Reading a nanobody interface through its side chains

The target is a nuclease A inhibitor family protein from Gemmatimonadota, or possibly one domain of it. Its site consists mostly of loops and helices, mixing hydrophobic side chains, exposed backbone and charged groups.

Target sequence: MPQSSSSSPDPALRERLERAAEGLTYTSESDRPFEFFFLPGAGDAPPGAQAFGTLIGAEGAVEERDLDDFFMRHVETVDPYDAQAQRIRPRYEALRETLRTALRGTTVYRTGRIQVQCYVVGGDGRGNLAGVRTVAVET

Starting nanobody (VHH): EVQLVESGGGLVQPGRSLTLSCAASGSVSGIYLEGWYRQAPGKQRELVAAIANSNTYYADSVKGRFTISRDNAKNSIYLQMNSLRPEDTALYYCARVILYVDEIDYWGQGTQVTVSS

This is the structural model for those sequences.
């Protein structure tokens, strides 16, 4: 990369996303953490499921999901009798809002079977895609 | 660790062709995207073409004119640029971007392509 700061993740953005996701997992048949995701030069907005799949080398179809739908299980539909899940729910609300506001056009891409790779991504304002990724186990 | 060296840039007339080469020394572990980026003065860096796994990507502005390829034996990627336009004028960089681990990316120093009559 040229010696431009735009060639690497903005440290403040990375820190903001990692702090918001720290200690949280995406709950499916597994509990997998969120990890920072960055793809340089891919544009100011998510490019659509097919193009995204090509860029990450996906072997199968890639589907797009709404940000709110992806987080619904940790926020809106949490079991009211699960005290632990209710206690951590505000952290998931904060993570979702951080992803929506720190990035441009934030959306969710999912690919794979059984171990579904999930990417919550948007434009970083510098011509790159950024966000977080996790894995959902679905049988 | 890897070092990337581009070559093949130059001054050409519109409608002509150039081939860019990117030779890598060394190797990286992990899954990565190999690609060509370009940056014109005053513009954001743009991913032009890439190979990730067995898939190839092209920016809309170059589809049908540019072709990316890889020679595994030479640890090199190439960008065949046909029907060049003045808008293709830029500094072109090759890169290896580590997928799923964003801590380390590898970039060349760039080769200039100028399309002018």

All structures and outcomes here come from computation, and none has been measured. Numbering runs sequentially along each chain, without an antibody scheme. Every substitution is in the binder, and each variant is compared with the parent sequence, the best design so far.

Q: What follows from changing Tyr57 to Arg and Val97 to Ile?

A: The pair is expected to hurt greatly. In the parent sequence, Tyr57 rests on target Leu55 and Val97 on target Pro40, but the variant cannot be placed reliably. A charge beside leucine seems the likelier problem, though neither substitution is tested alone.

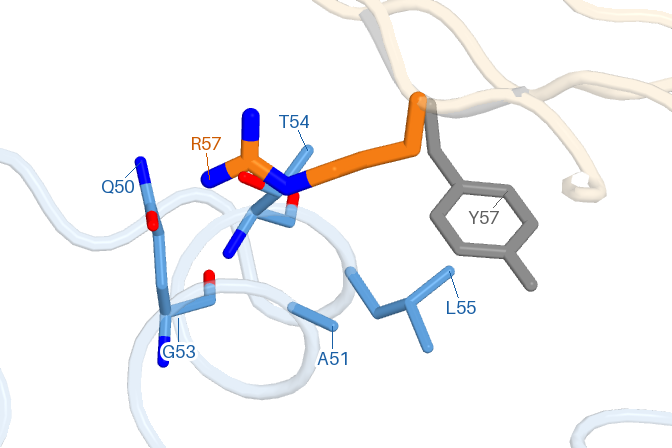
Tyr57 to Arg, overlaid on the parent pose near target Ala51, Thr54 and Leu55, with the old side chain gray, the new one orange and target residues blue. Each close-up shows one of several predicted models, with close polar atoms joined by dashes; the description keeps to bonds found in a majority of the models.

Q: How do Leu33 to Phe and Tyr100 to Pro fare?

A: They are expected to hurt. Phe33 keeps target Leu55 and adds Leu39. Pro100 still touches target Arg133, but loses tyrosine's hydrogen bonds to that residue and to target Tyr119, which may outweigh the added packing.

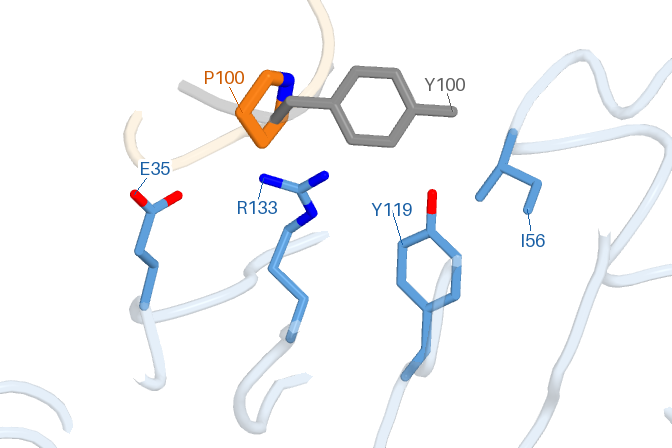
Tyr100 to Pro beside target Ile56, Tyr119 and Arg133.

Q: What about Leu33 to Phe, Ala52 to Thr, Asn55 to Ile and Val97 to Phe?

A: This set is expected to hurt badly. Phe33 trades target Leu55 for Leu39, Ile55 loses a hydrogen bond to target Ala58, Thr52 gains one to the target's Leu55 backbone, and Phe97 stays on target Pro40. The added bulk may fit poorly, but no single cause stands out.

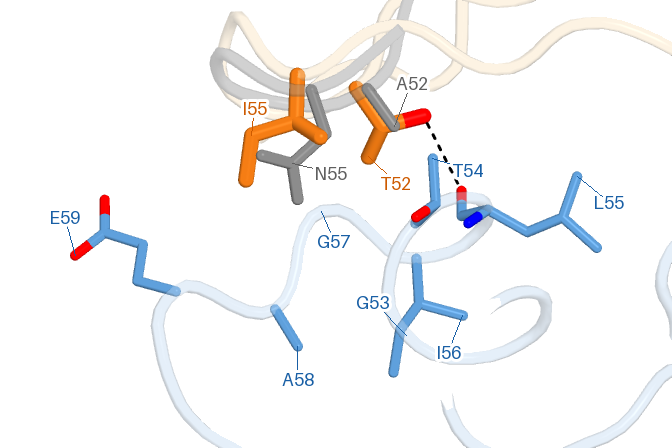
Asn55 to Ile and Ala52 to Thr along target Gly53 through Glu59.

Q: Suppose the substitutions are Asn55 to Thr and Asp102 to Trp?

A: Expect them to hurt. Thr55 loses the bond to the target's Ala58 backbone and only grazes target Thr54. Trp102 replaces a salt bridge to target Arg14 with packing against Arg14, Phe36 and Phe38, while binder Trp107 leaves target Pro40. The large ring may shift the binder.

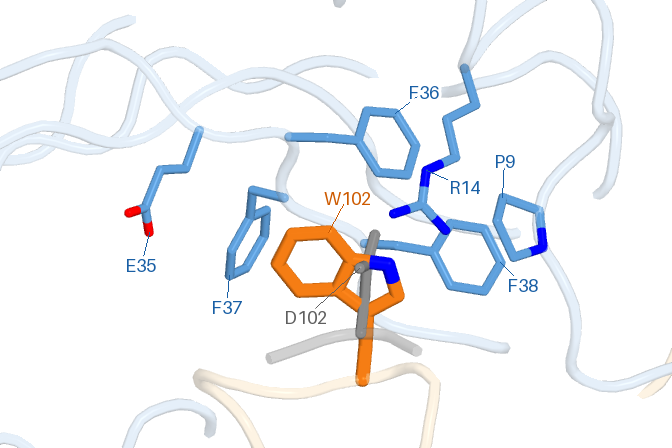
Asp102 to Trp among target Arg14, Phe36 and Phe38.

Q: What do Asn55 to Arg and Asp102 to Asn do?

A: Together they are expected to hurt severely. Arg55 preserves the contacts with target Thr54 and Ala58, whereas neutral Asn102 gives up the salt bridge to target Arg14 and finds no steady partner. That uncompensated loss is a plausible cause.

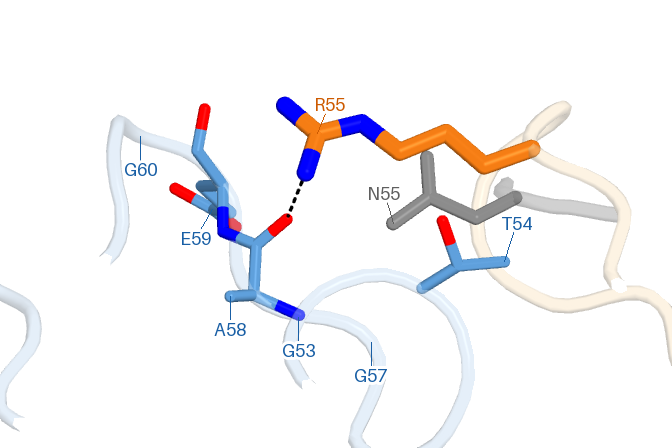
Asn55 to Arg near target Thr54, Ala58 and Glu59.

Q: How does a variant with Asn53 to Arg, Thr56 to Asn, Tyr57 to Val and Tyr100 to Gln compare?

A: These changes are expected to hurt greatly, and no dependable pose emerges. Thr56 was peripheral, but Asn53 bonded to target Gly57, and the tyrosines lay against target Leu55, Tyr119 and Arg133. Disturbing so much support at once may be the trouble.

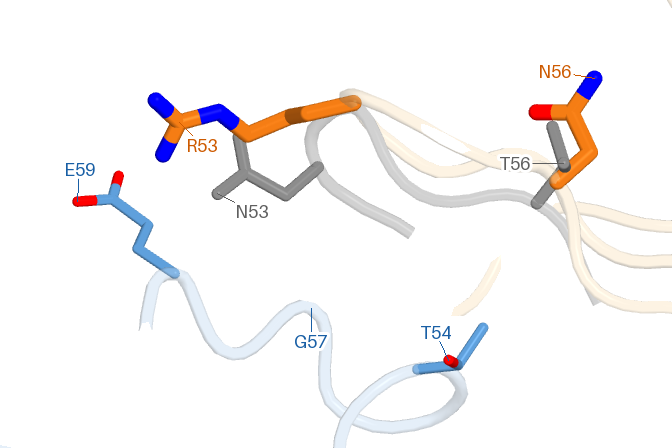
Asn53 to Arg and Thr56 to Asn, overlaid on the parent pose near target Thr54, Gly57 and Glu59.

Q: And Asn55 to Pro with Tyr100 to Trp?

A: The combination is expected to hurt considerably. Pro55 keeps target Thr54 but lacks the amide that bonded to target Ala58. Trp100 lies on target Arg133 with neither of tyrosine's hydrogen bonds. Packing alone apparently fails to make up for these polar contacts.

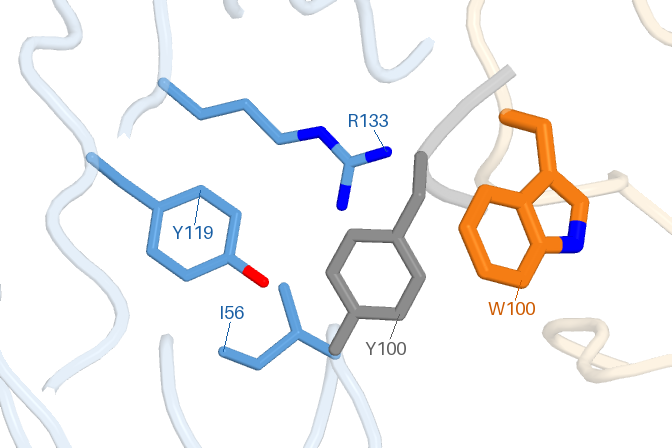
Tyr100 to Trp beside target Ile56, Tyr119 and Arg133.

Q: What comes of Ala52 to Val and Asp102 to Thr?

A: They are expected to help, and this variant becomes the parent sequence. Where alanine hardly reached the target, Val52 meets its Leu55 and Gly57. Thr102 gives up target Arg14 but settles against target Phe38. Modest branched side chains may suit these hydrophobic spots, even though binder Leu33, Asn53 and Asn55 lose packing.

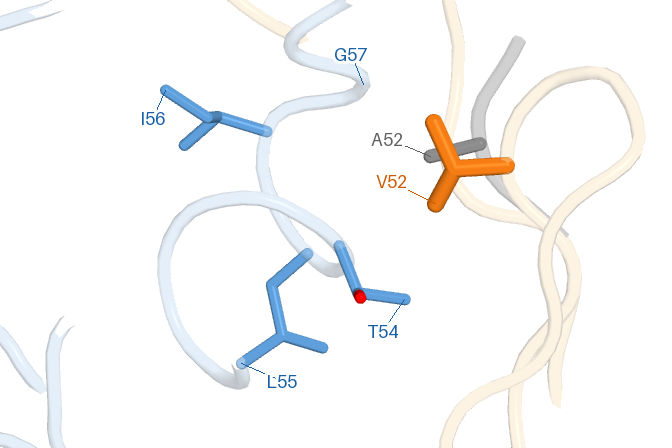
Ala52 to Val beside target Thr54 through Gly57.

Q: What is the effect of Asn55 to Gly and Tyr100 to Phe?

A: Expect this pair to hurt badly. Phe100 retains packing with target Tyr119 and Arg133 but has no hydroxyl for the bonds to target Tyr119 and the Ile56 backbone. Asn55 was barely engaged, yet glycine could loosen CDR2, where Val52 loses target Leu55. Either change may contribute.

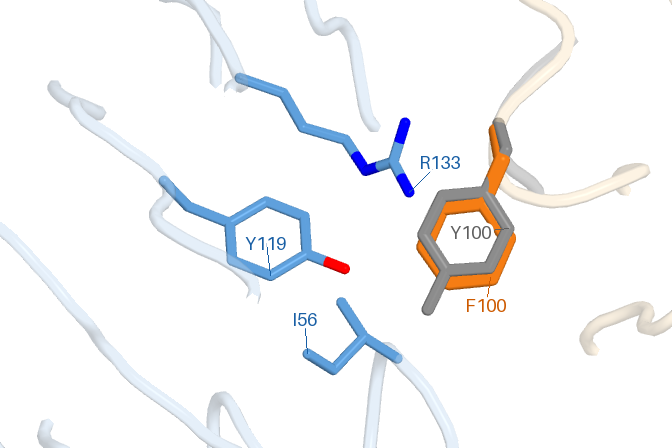
Tyr100 to Phe with target Ile56, Tyr119 and Arg133.

Q: How about Thr102 to Arg and Glu103 to Leu?

A: They are expected to hurt severely, leaving the pose uncertain. Thr102 touched target Phe38, and in this parent sequence Glu103 makes the salt bridge to target Arg14. Removing that acid while adding a positive charge nearby probably turns attraction into repulsion.

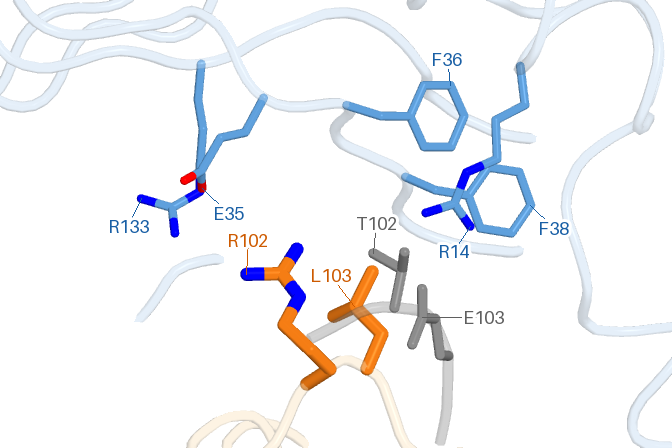
Thr102 to Arg and Glu103 to Leu, overlaid on the parent pose near target Arg14, Phe36 and Phe38.

Q: Where do Ile31 to Lys and Val97 to Ile lead?

A: The pair is expected to help, and both are carried forward. Ile31 had no steady contact, while Lys31 reaches target Gly57 and hydrogen-bonds to its backbone. Ile97 stays on target Pro40, and binder Leu33 regains target Leu55. Lysine's reach may matter, though the credit cannot be divided. Ile97 being acceptable here also points toward Arg57 as the first variant's problem.

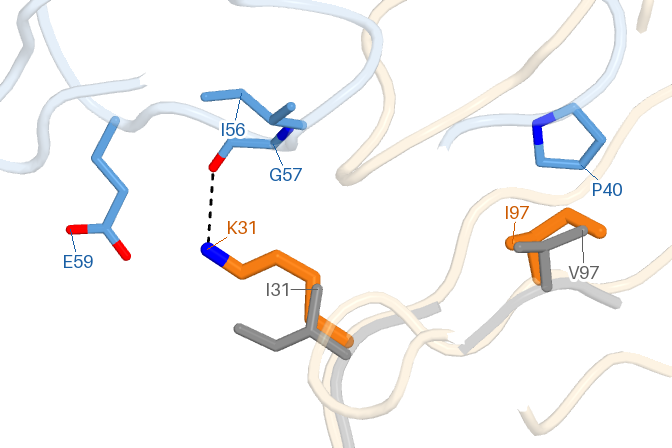
Ile31 to Lys and Val97 to Ile with target Pro40, Gly57 and Glu59.

Q: What happens with Lys31 to Gln, Leu33 to Asn, Ala50 to Val and Ile97 to Leu?

A: This set is expected to hurt greatly, with no trustworthy placement. It alters the contacts with target Gly57, Leu55 and Pro40 together. Polar Asn33 seems a poor partner for target Leu55, and Val50 adds bulk where alanine only brushed it.

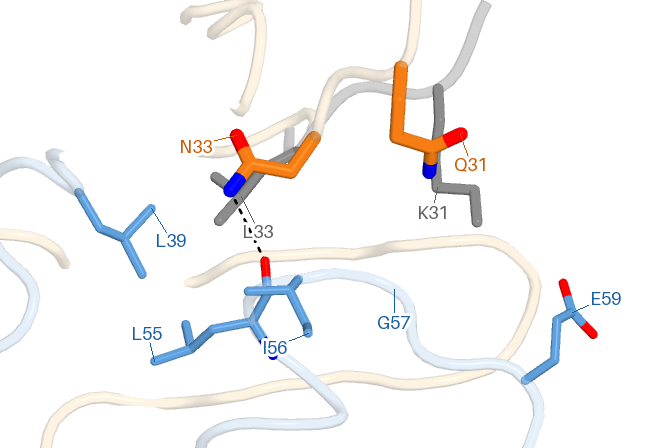
Lys31 to Gln and Leu33 to Asn near target Leu39, Leu55 and Gly57.

Q: What of Asn55 to Arg, Tyr100 to Gly, Val101 to Asp and Asp105 to Ala?

A: Expect them to help; all four enter the parent sequence. Their own contacts do not explain why. By now Tyr100 offers only a backbone hydrogen bond to target Arg133, which glycine keeps. Binder position 55 stays marginal, and 101 and 105 have no steady partner. Elsewhere, Lys31 trades packing on target Gly57 for a salt bridge to Glu59, and Thr102 bonds to the target's Phe38 backbone and touches its Leu39. The loops may settle differently.

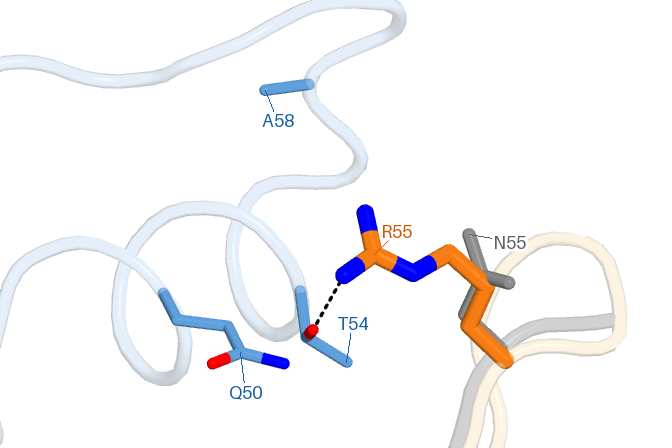
Asn55 to Arg near target Gln50, Thr54 and Ala58.

Q: How do Val28 to Ile, Ser29 to Pro, Ile98 to Pro and Gly100 to Ser fare?

A: Little difference is expected, so the parent sequence stays. The first three positions make no lasting target contact before or after. Ser100 loses the backbone bond to target Arg133, perhaps offset by binder Val52 reaching target Thr54.

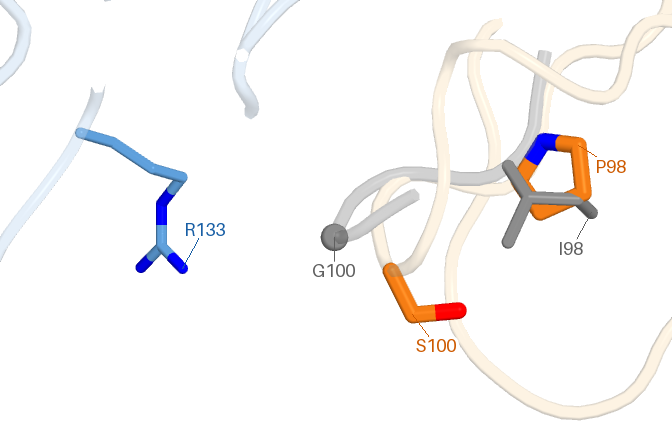
Gly100 to Ser and Ile98 to Pro with target Arg133.

Q: What results from Lys31 to Ala and Glu103 to Gln?

A: They are expected to hurt a great deal. Ala31 cannot reach target Glu59. Gln103 keeps target Phe36 but loses Pro9 and Phe38, and holds target Arg14 by just a hydrogen bond. Both salt bridges vanish, suggesting that at least one matters.

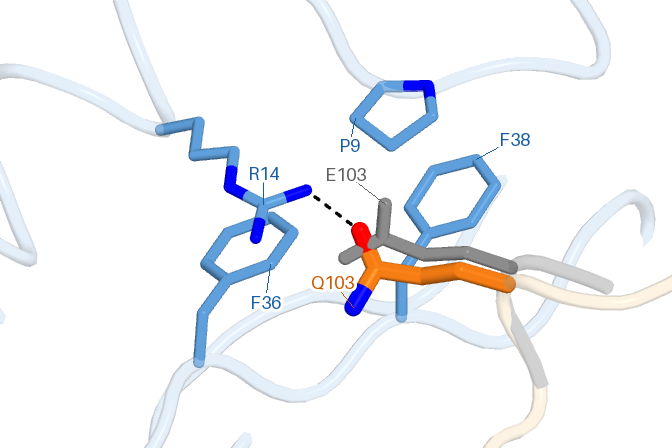
Glu103 to Gln among target Pro9, Arg14, Phe36 and Phe38.

Q: And Val52 to Met with Thr56 to Ser?

A: These are expected to hurt. Met52 lies against target Gly57 instead of Leu55, and binder Gln44 loses a hydrogen bond to target Gly125. Since position 56 only skims target Thr54 either way, a poorer fit of the longer methionine is the likelier reason.

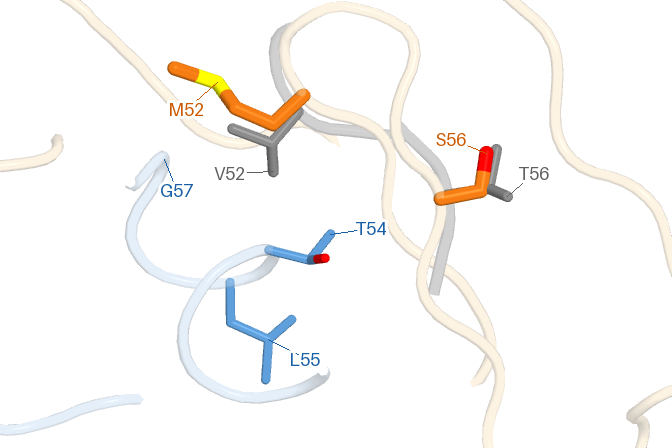
Val52 to Met and Thr56 to Ser near target Thr54, Leu55 and Gly57.

Q: Suppose a variant carries Leu33 to Val, Arg55 to Lys, Gly100 to Ser and Thr102 to Arg?

A: Expect that to hurt severely; the binder finds no convincing pose. Leu33 touched target Leu55, Gly100 bonded to target Arg133, and Thr102 engaged target Phe38 and Leu39, while Arg55 was marginal. Both variants with Arg102 lack a reliable pose, hinting that a long cation fits poorly there.

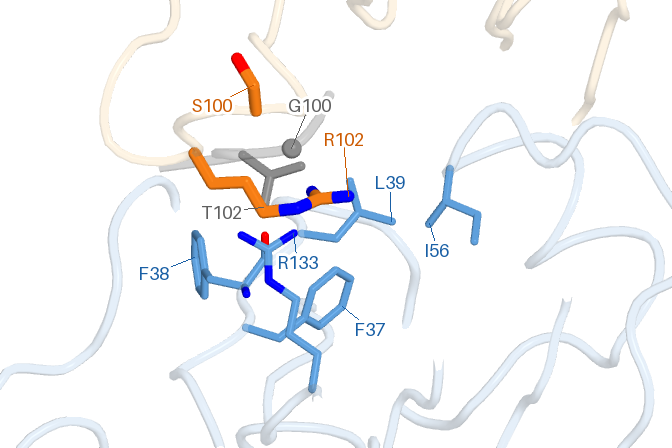
Thr102 to Arg and Gly100 to Ser, overlaid on the parent pose near target Phe38, Leu39 and Arg133.

Q: What do Val52 to Asp and Ile97 to Met do?

A: The pair is expected to hurt greatly, and its placement is unresolved. Val52 covered target Leu55 and Ile97 covered target Pro40. Burying a carboxylate against leucine is probably costly, and flexible methionine may add to the penalty.

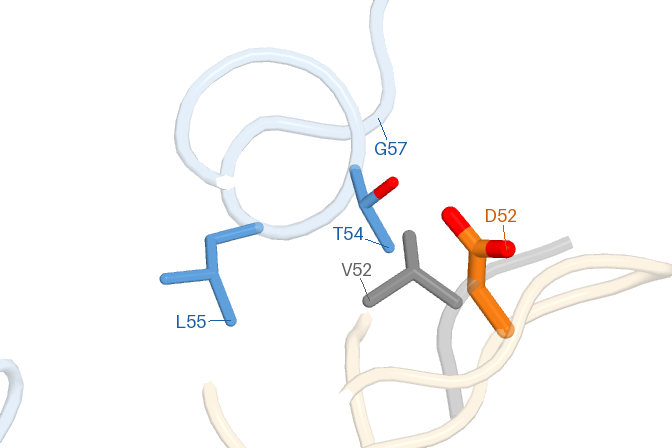
Val52 to Asp, overlaid on the parent pose near target Thr54, Leu55 and Gly57.

The best design carries Ile31 to Lys, Ala52 to Val, Asn55 to Arg, Val97 to Ile, Tyr100 to Gly, Val101 to Asp, Asp102 to Thr and Asp105 to Ala. It is predicted to be a far better binder than the start, with a confidently modelled interface.

Final sequence: EVQLVESGGGLVQPGRSLTLSCAASGSVSGKYLEGWYRQAPGKQRELVAAIVNSRTYYADSVKGRFTISRDNAKNSIYLQMNSLRPEDTALYYCARIILGDTEIAYWGQGTQVTVSS

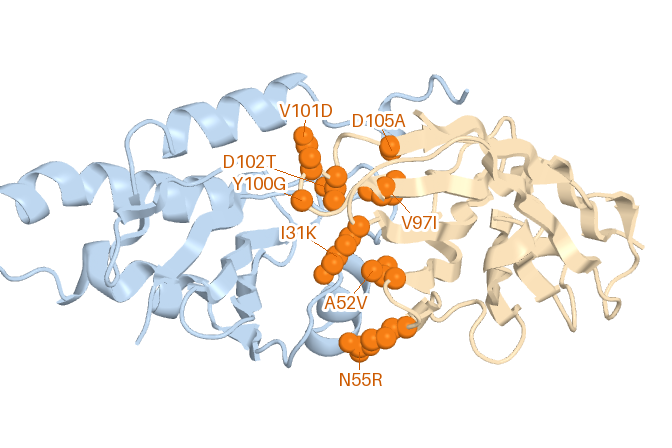
The final complex, with the target pale blue, the binder pale orange and side chains that differ from the start as orange spheres.

The predictions favor hydrophobic cover for the target's Leu55, Ile56 and Pro40. Binder Leu33, Val52 and Tyr57 meet the first, Leu99 the second, and Ile97 and Trp107 the third. The framework also holds exposed target backbone, with Tyr37 bonding to Pro40, Leu47 to Gly41, and Gln44 to Gly125 and Gly127.

Around this core, they favor matched charges, with binder Lys31 facing target Glu59 and binder Glu103 facing target Arg14, plus a compact Thr102 beside target Phe38. Binder position 100 depends on context: replacements fare poorly while tyrosine bonds to target Tyr119, but glycine serves once only a backbone contact remains.

They disfavor charged or polar replacements around target Leu55, long or bulky side chains at binder positions 52 and 102, and loss of the charge pairs. Because every variant combines substitutions, each of these preferences remains an inference.